# An antibody Fv against a disulfide oxidoreductase

Target sequence: MVKKIVKKGDLIGEVIKNFPESAIVMLSHGLNCVGCHANELETIEEGAAVHGLINEEIKQMINEINQIINKN

Starting Fv: VH: QVQLVQSGAEVKKPGASVKVSCKAFGYIFTGGRVHWVRQAPGQGLEWVGWIRVDNGKTRYAQKFQGRVTMTRDTSISTAYMELSRLRSDDTAVYYCAREGKGGKTYGFAYWGQGTMVTVSS VL: DIQMTQSPSSVSASVGDRVTIACQASQSIEIYLNWYQQRPGKAPQLLIYKASNLDSGVPSRFSGSGSGTDFTLTINSLQPEDFATYYCQQADSRPRTFGGGTKLEIK

The site on this disulfide oxidoreductase spans two helices and the loop between them. It offers a nonpolar patch (Ala49, Val50, Ile54), exposed backbone around Gly52, the amide of Asn55, acids such as Glu45, Glu56 and Glu57, and the basic Lys8 and Lys59.

Binder residues are marked heavy-chain or light-chain, and unmarked residues are the target's. Numbering is sequential along each chain. All structures and outcomes here are computed, and none has been checked by experiment. Each mutant is made from and compared with the reference, the best design so far.

## The loops around Glu45 and Gly52

Would heavy-chain glycine 102 to phenylalanine, with light-chain tyrosine 32 to leucine, be worth keeping?

Prediction: No, binding declines. The glycine only grazes Ala49 and Val50, while the tyrosine hydrogen-bonds to Lys8 and Glu45, which leucine cannot do. The mutant has no reliable pose, so neither swap can be singled out.

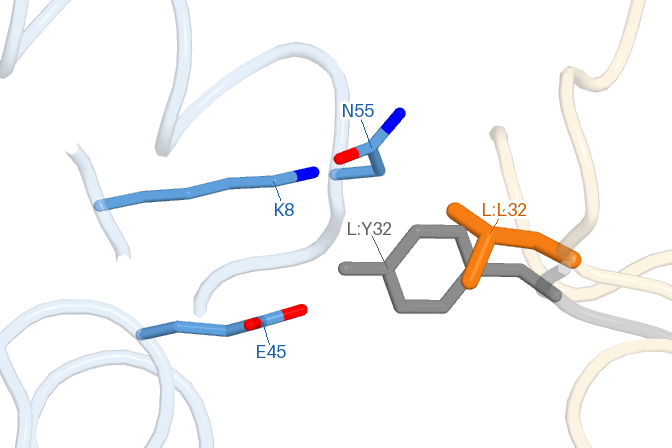
Light-chain tyrosine 32 to leucine near Lys8, Glu45 and Asn55, with the old side chain gray, the new one orange and target residues blue. Dashes in these pictures mark polar contacts in a single prediction; the text goes by what most predictions agree on, which may be fewer bonds.

Is heavy-chain glutamate 99 to glutamine expected to enhance or reduce affinity?

Prediction: It enhances affinity, and this mutant becomes the reference. Glutamate has no steady partner, whereas glutamine hydrogen-bonds to the Val50 backbone and rests against Val50 and Gly52. A neutral amide probably suits this uncharged surface because it can donate a hydrogen bond and costs less to bury.

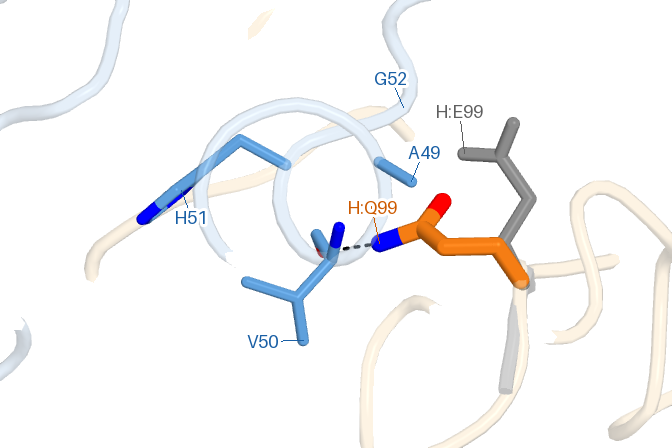
Heavy-chain glutamate 99 to glutamine, beside Val50 and Gly52.

Does heavy-chain arginine 33 to glutamine strengthen the hold on the target?

Prediction: No, binding weakens. Arginine bonds to the Gly52 backbone, lies against Gly52 and Leu53, and forms a salt bridge with Glu57. The shorter, polar glutamine may replace these poorly, though no dependable pose shows it.

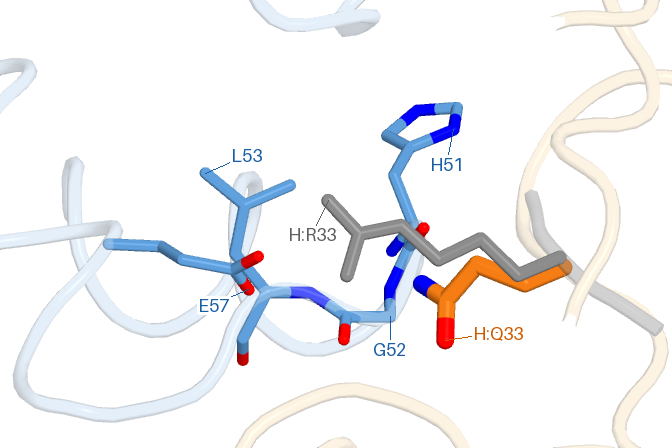
Heavy-chain arginine 33 to glutamine, with Gly52, Leu53 and Glu57.

## The Ile54 patch and its borders

Would light-chain alanine 91 to methionine be worth adopting?

Prediction: No, binding declines. Both residues touch Ile54 and share a backbone hydrogen bond with Asn55, so local contacts do not explain the result. Heavy-chain Gln99 loses Val50, hinting that the added bulk shifts the fit.

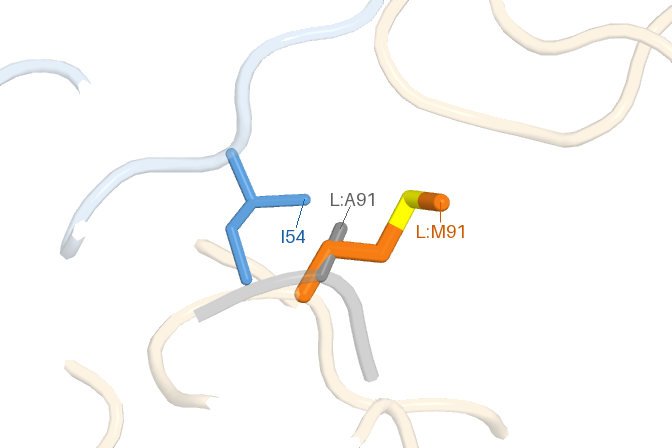
Light-chain alanine 91 to methionine, next to Ile54.

Should heavy-chain tyrosine 106 to phenylalanine, with light-chain arginine 94 to tyrosine, raise or lower affinity?

Prediction: Affinity rises, and both swaps enter the reference. Phenylalanine gives up a hydrogen bond to Glu45 but still lies against Glu45, Ala49, Ile54 and Ile58. The new tyrosine keeps contact with Ile54 and Glu57, while heavy-chain Arg59 takes over the salt bridge to Glu56. The lost hydroxyl seems dispensable, but either swap could supply the gain.

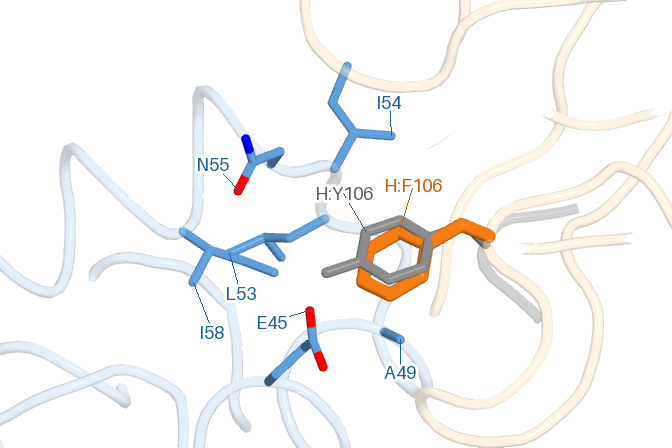
Heavy-chain tyrosine 106 to phenylalanine, among Glu45, Ala49, Ile54 and Ile58.

Do heavy-chain glycine 103 to isoleucine and light-chain tyrosine 32 to serine tighten binding?

Prediction: No, it gets weaker. Isoleucine reaches Val50, but serine loses the tyrosine's bonds to Lys8 and Glu45 and only brushes Asn55. Its hydroxyl probably sits on too short a side chain to substitute.

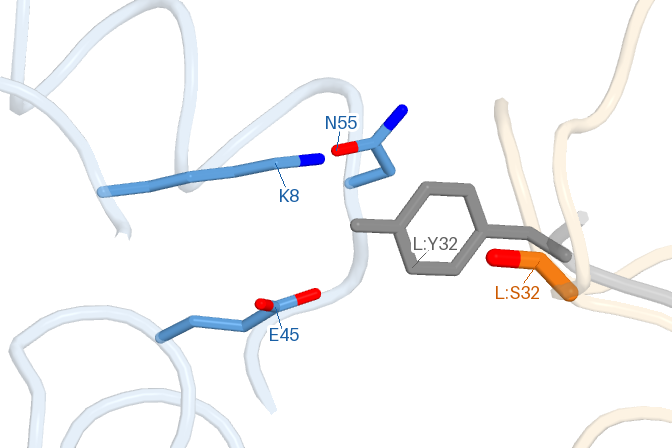
Light-chain tyrosine 32 to serine, with Lys8, Glu45 and Asn55.

Are light-chain alanine 91 to isoleucine and light-chain tyrosine 94 to arginine worth keeping?

Prediction: No, binding declines. Isoleucine adds contact with Ile54 and arginine pairs with Glu57, but salt bridges elsewhere to Glu56 and Lys8 disappear. Those losses may outweigh the local gains.

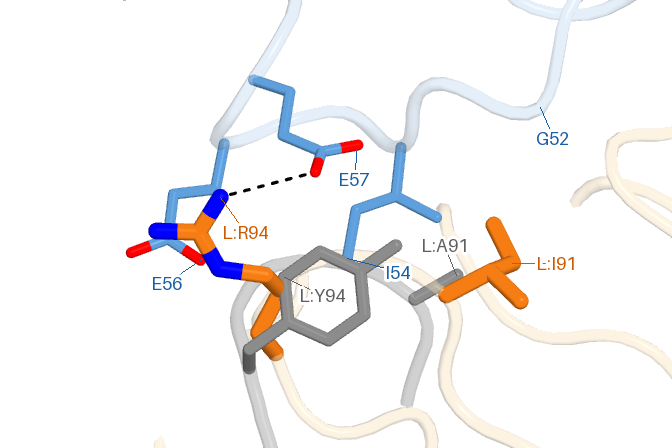
Light-chain alanine 91 to isoleucine and tyrosine 94 to arginine, near Ile54, Glu56 and Glu57.

Are light-chain lysine 50 to isoleucine and light-chain aspartate 92 to leucine expected to enhance or reduce affinity?

Prediction: They reduce it greatly. Lysine pairs with Glu45, and aspartate hydrogen-bonds to Asn55. Hydrocarbon side chains can do neither, a plausible cause, although the mutant cannot be placed with confidence.

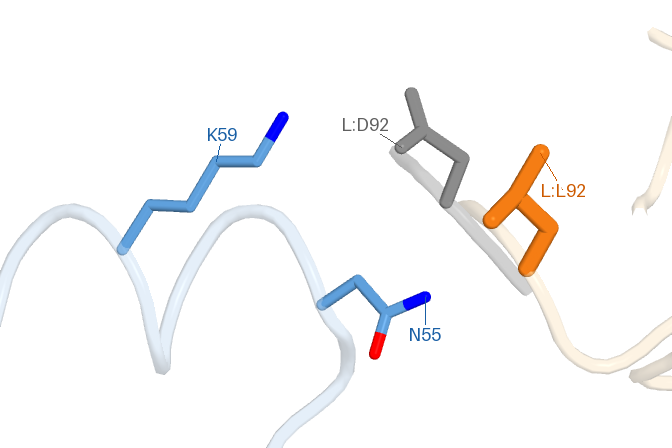
Light-chain aspartate 92 to leucine, with Asn55 and Lys59.

## Heavy-chain loops facing Glu46 to Gly52

Do heavy-chain glycine 102 to tyrosine and heavy-chain glycine 103 to histidine strengthen the grip?

Prediction: No, binding stays roughly level, and the reference stands. The glycines skim the target, and neither ring finds a firm partner. Contacts gained elsewhere, including a salt bridge from heavy-chain Lys104 to Glu42, bring no clear benefit.

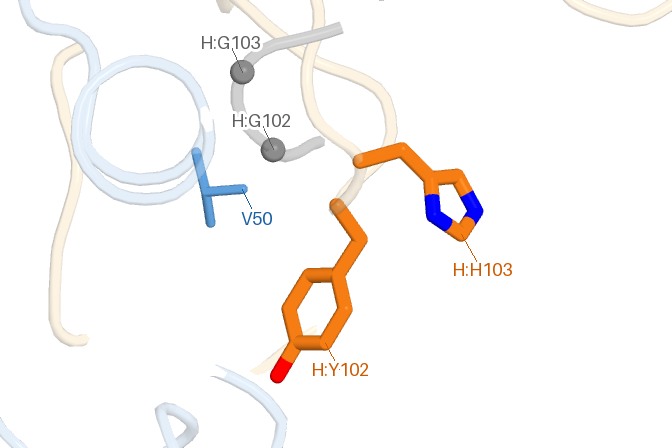
Heavy-chain glycine 102 to tyrosine and glycine 103 to histidine, near Val50.

Would heavy-chain glycine 100 to tyrosine, with light-chain tyrosine 32 to aspartate, merit keeping?

Prediction: No, binding falls sharply. The glycine has no steady contact, while the light-chain tyrosine engages Lys8, Glu45 and Asn55. Aspartate may repel Glu45, or the new ring may distort the heavy-chain loop; no trustworthy pose is available to decide.

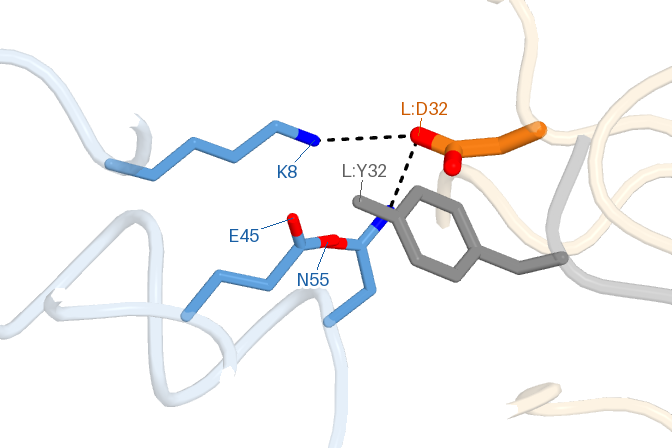
Light-chain tyrosine 32 to aspartate, with Lys8, Glu45 and Asn55.

Should heavy-chain arginine 33 to leucine raise or lower affinity?

Prediction: It raises affinity, giving a new reference. Leucine keeps only the packing against Gly52, but heavy-chain Trp50 joins it there, and heavy-chain Arg52 gains bonds to the Gly30 and His51 backbones. Since glutamine fares worse than arginine, the benefit may come from nonpolar character and not merely from removing charge.

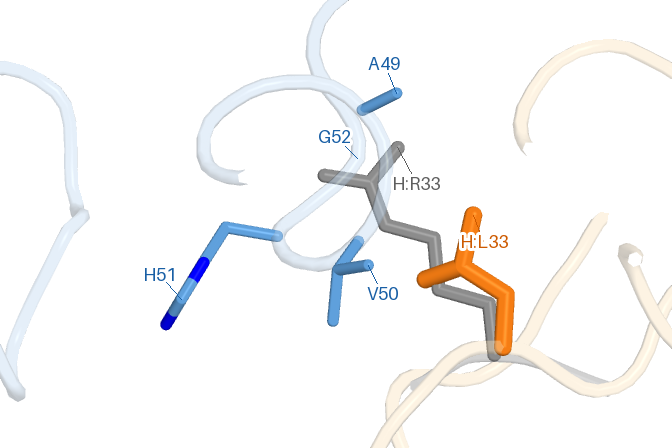
Heavy-chain arginine 33 to leucine, beside Val50, His51 and Gly52.

Does heavy-chain glycine 103 to serine strengthen binding?

Prediction: No, it barely changes, and the swap is not kept. A glancing contact with Glu46 becomes a hydrogen bond from the serine's backbone, perhaps just replacing one to water.

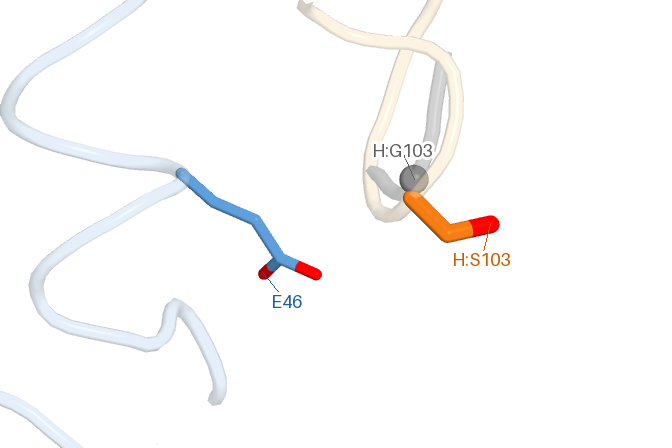
Heavy-chain glycine 103 to serine, next to Glu46.

## Light-chain loops around Asn55

Would heavy-chain glycine 32 to glutamate, with light-chain aspartate 92 to leucine, be worth adopting?

Prediction: No, binding drops steeply. Glutamate, like glycine, hardly reaches Val50. Leucine keeps a backbone bond to Asn55 but loses the aspartate's side-chain bond there and its backbone pairing with Glu56. Heavy-chain Phe106 also leaves Ile54 and Ile58, suggesting a wider shift.

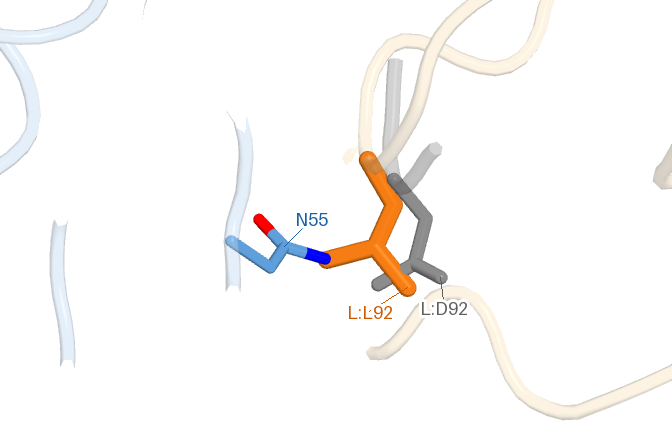
Light-chain aspartate 92 to leucine, beside Asn55.

Are light-chain aspartate 92 to proline and light-chain serine 93 to threonine likely to enhance or reduce affinity?

Prediction: They reduce it. The aspartate's hydrogen bonds and the serine's contact with Glu56 vanish, and both new residues merely graze Asn55. Proline restricts the backbone and lacks an amide hydrogen, which may spoil the pairing.

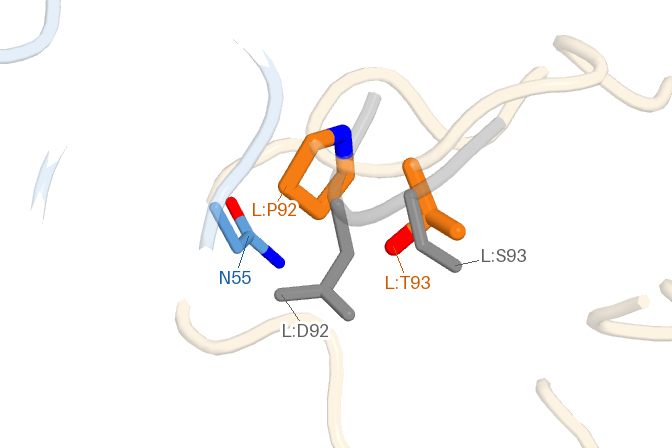
Light-chain aspartate 92 to proline and serine 93 to threonine, near Asn55.

Do light-chain alanine 91 to glutamine and light-chain arginine 96 to tyrosine tighten the hold?

Prediction: No, it loosens. Glutamine finds no steady partner where alanine brushes Ile54 and Asn55, and tyrosine meets Ile54 as arginine does. Heavy-chain Phe106 loses Ile54 and Ile58, possibly through crowding.

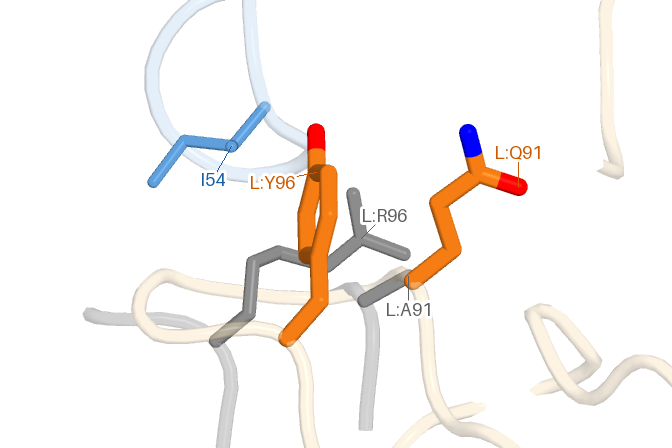
Light-chain alanine 91 to glutamine and arginine 96 to tyrosine, around Ile54.

Are light-chain tyrosine 32 to histidine and light-chain alanine 91 to proline worth keeping?

Prediction: No, binding declines. Histidine retains the bond to Glu45 but not those to Lys8 and Asn55, and proline scarcely meets Ile54. Heavy-chain Phe106 again loses both isoleucines, and either swap could be responsible.

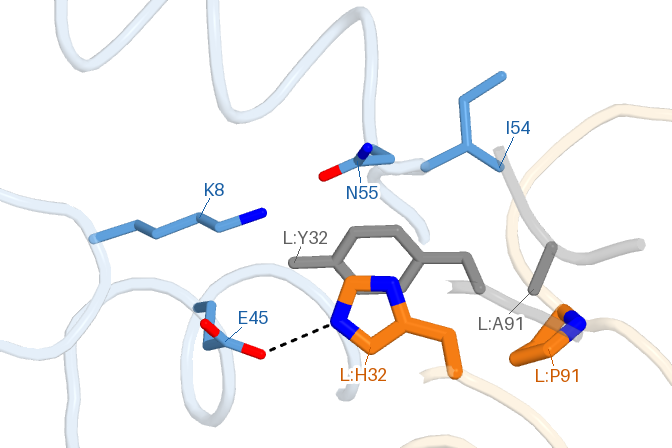
Light-chain tyrosine 32 to histidine and alanine 91 to proline, with Lys8, Glu45, Ile54 and Asn55.

Should heavy-chain glycine 103 to proline, with light-chain aspartate 92 to asparagine, raise or lower affinity?

Prediction: Affinity rises, and both swaps join the reference. Asparagine keeps a hydrogen bond to Asn55 and the backbone pairing with Glu56, while removing a negative charge beside that glutamate. Light-chain Ser93 now bonds to Glu56 too. Relieved repulsion is a plausible cause, though proline, which only skims Glu46, may help by stiffening its loop.

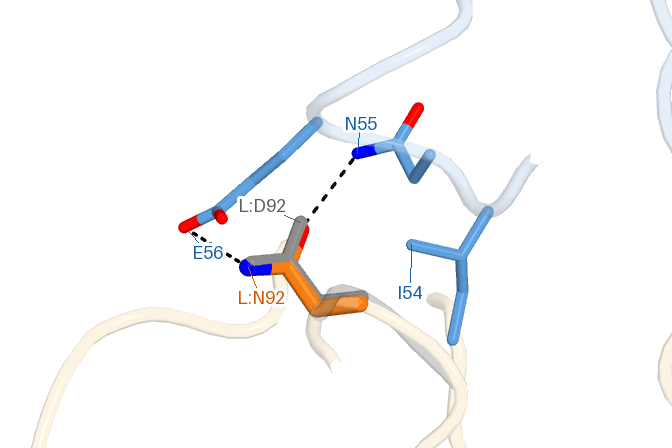
Light-chain aspartate 92 to asparagine, with Ile54, Asn55 and Glu56.

Do heavy-chain phenylalanine 106 to asparagine and light-chain tyrosine 32 to leucine strengthen binding?

Prediction: No, it weakens. Asparagine loses Ile54 and Ile58 and hardly reaches Glu45 or Ala49. Leucine still touches Asn55 but makes none of the tyrosine's hydrogen bonds. Losing either ring could account for the decline.

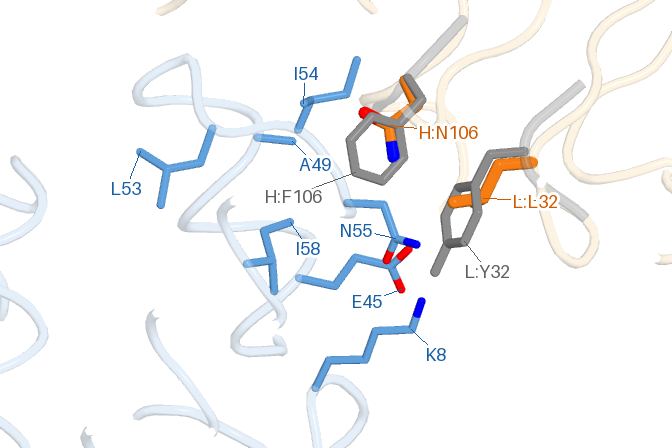
Heavy-chain phenylalanine 106 to asparagine and light-chain tyrosine 32 to leucine, among Lys8, Glu45, Ala49, Ile54, Asn55 and Ile58.

## The whole interface

The best design, predicted to bind far better than the start, carries heavy-chain Leu33, Gln99, Pro103 and Phe106 with light-chain Asn92 and Tyr94.

Its sequence: VH: QVQLVQSGAEVKKPGASVKVSCKAFGYIFTGGLVHWVRQAPGQGLEWVGWIRVDNGKTRYAQKFQGRVTMTRDTSISTAYMELSRLRSDDTAVYYCARQGKGPKTFGFAYWGQGTMVTVSS VL: DIQMTQSPSSVSASVGDRVTIACQASQSIEIYLNWYQQRPGKAPQLLIYKASNLDSGVPSRFSGSGSGTDFTLTINSLQPEDFATYYCQQANSYPRTFGGGTKLEIK

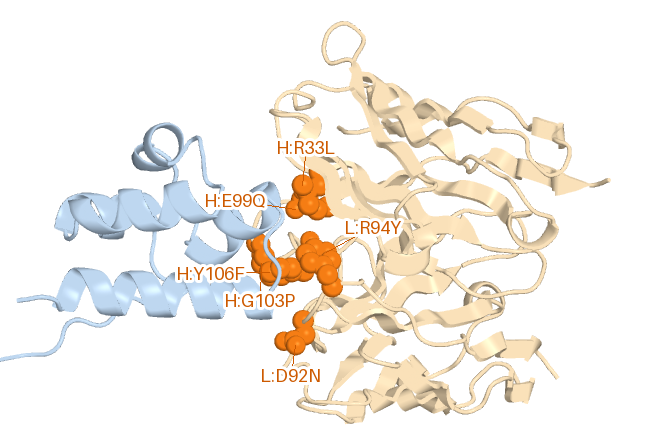
The final complex, with the target pale blue, the binder pale orange and side chains that differ from the start as orange spheres.

The predictions favor a nonpolar center, with heavy-chain Phe106 over Ala49, Ile54 and Ile58, light-chain Tyr94 beside Ile54, and heavy-chain Leu33 against Gly52. They also favor neutral amides: heavy-chain Gln99 by the Ala49 and Val50 backbone, and light-chain Asn92 by Asn55 and Glu56. Of the kept swaps, only those giving heavy-chain Leu33 and Gln99 are tested alone.

Around that center, the favored design keeps light-chain Tyr32 bridging Lys8, Glu45 and Asn55, and heavy-chain Arg52 bonding to target backbone. Opposite charges pair light-chain Glu30 with Lys8 and Lys59, light-chain Lys50 with Glu45, and heavy-chain Arg59 with Glu57.

Largely on the evidence of paired swaps, the predictions disfavor replacing light-chain Tyr32, enlarging light-chain Ala91, putting leucine or proline at light-chain position 92, and changes that draw heavy-chain Phe106 off the target's isoleucines.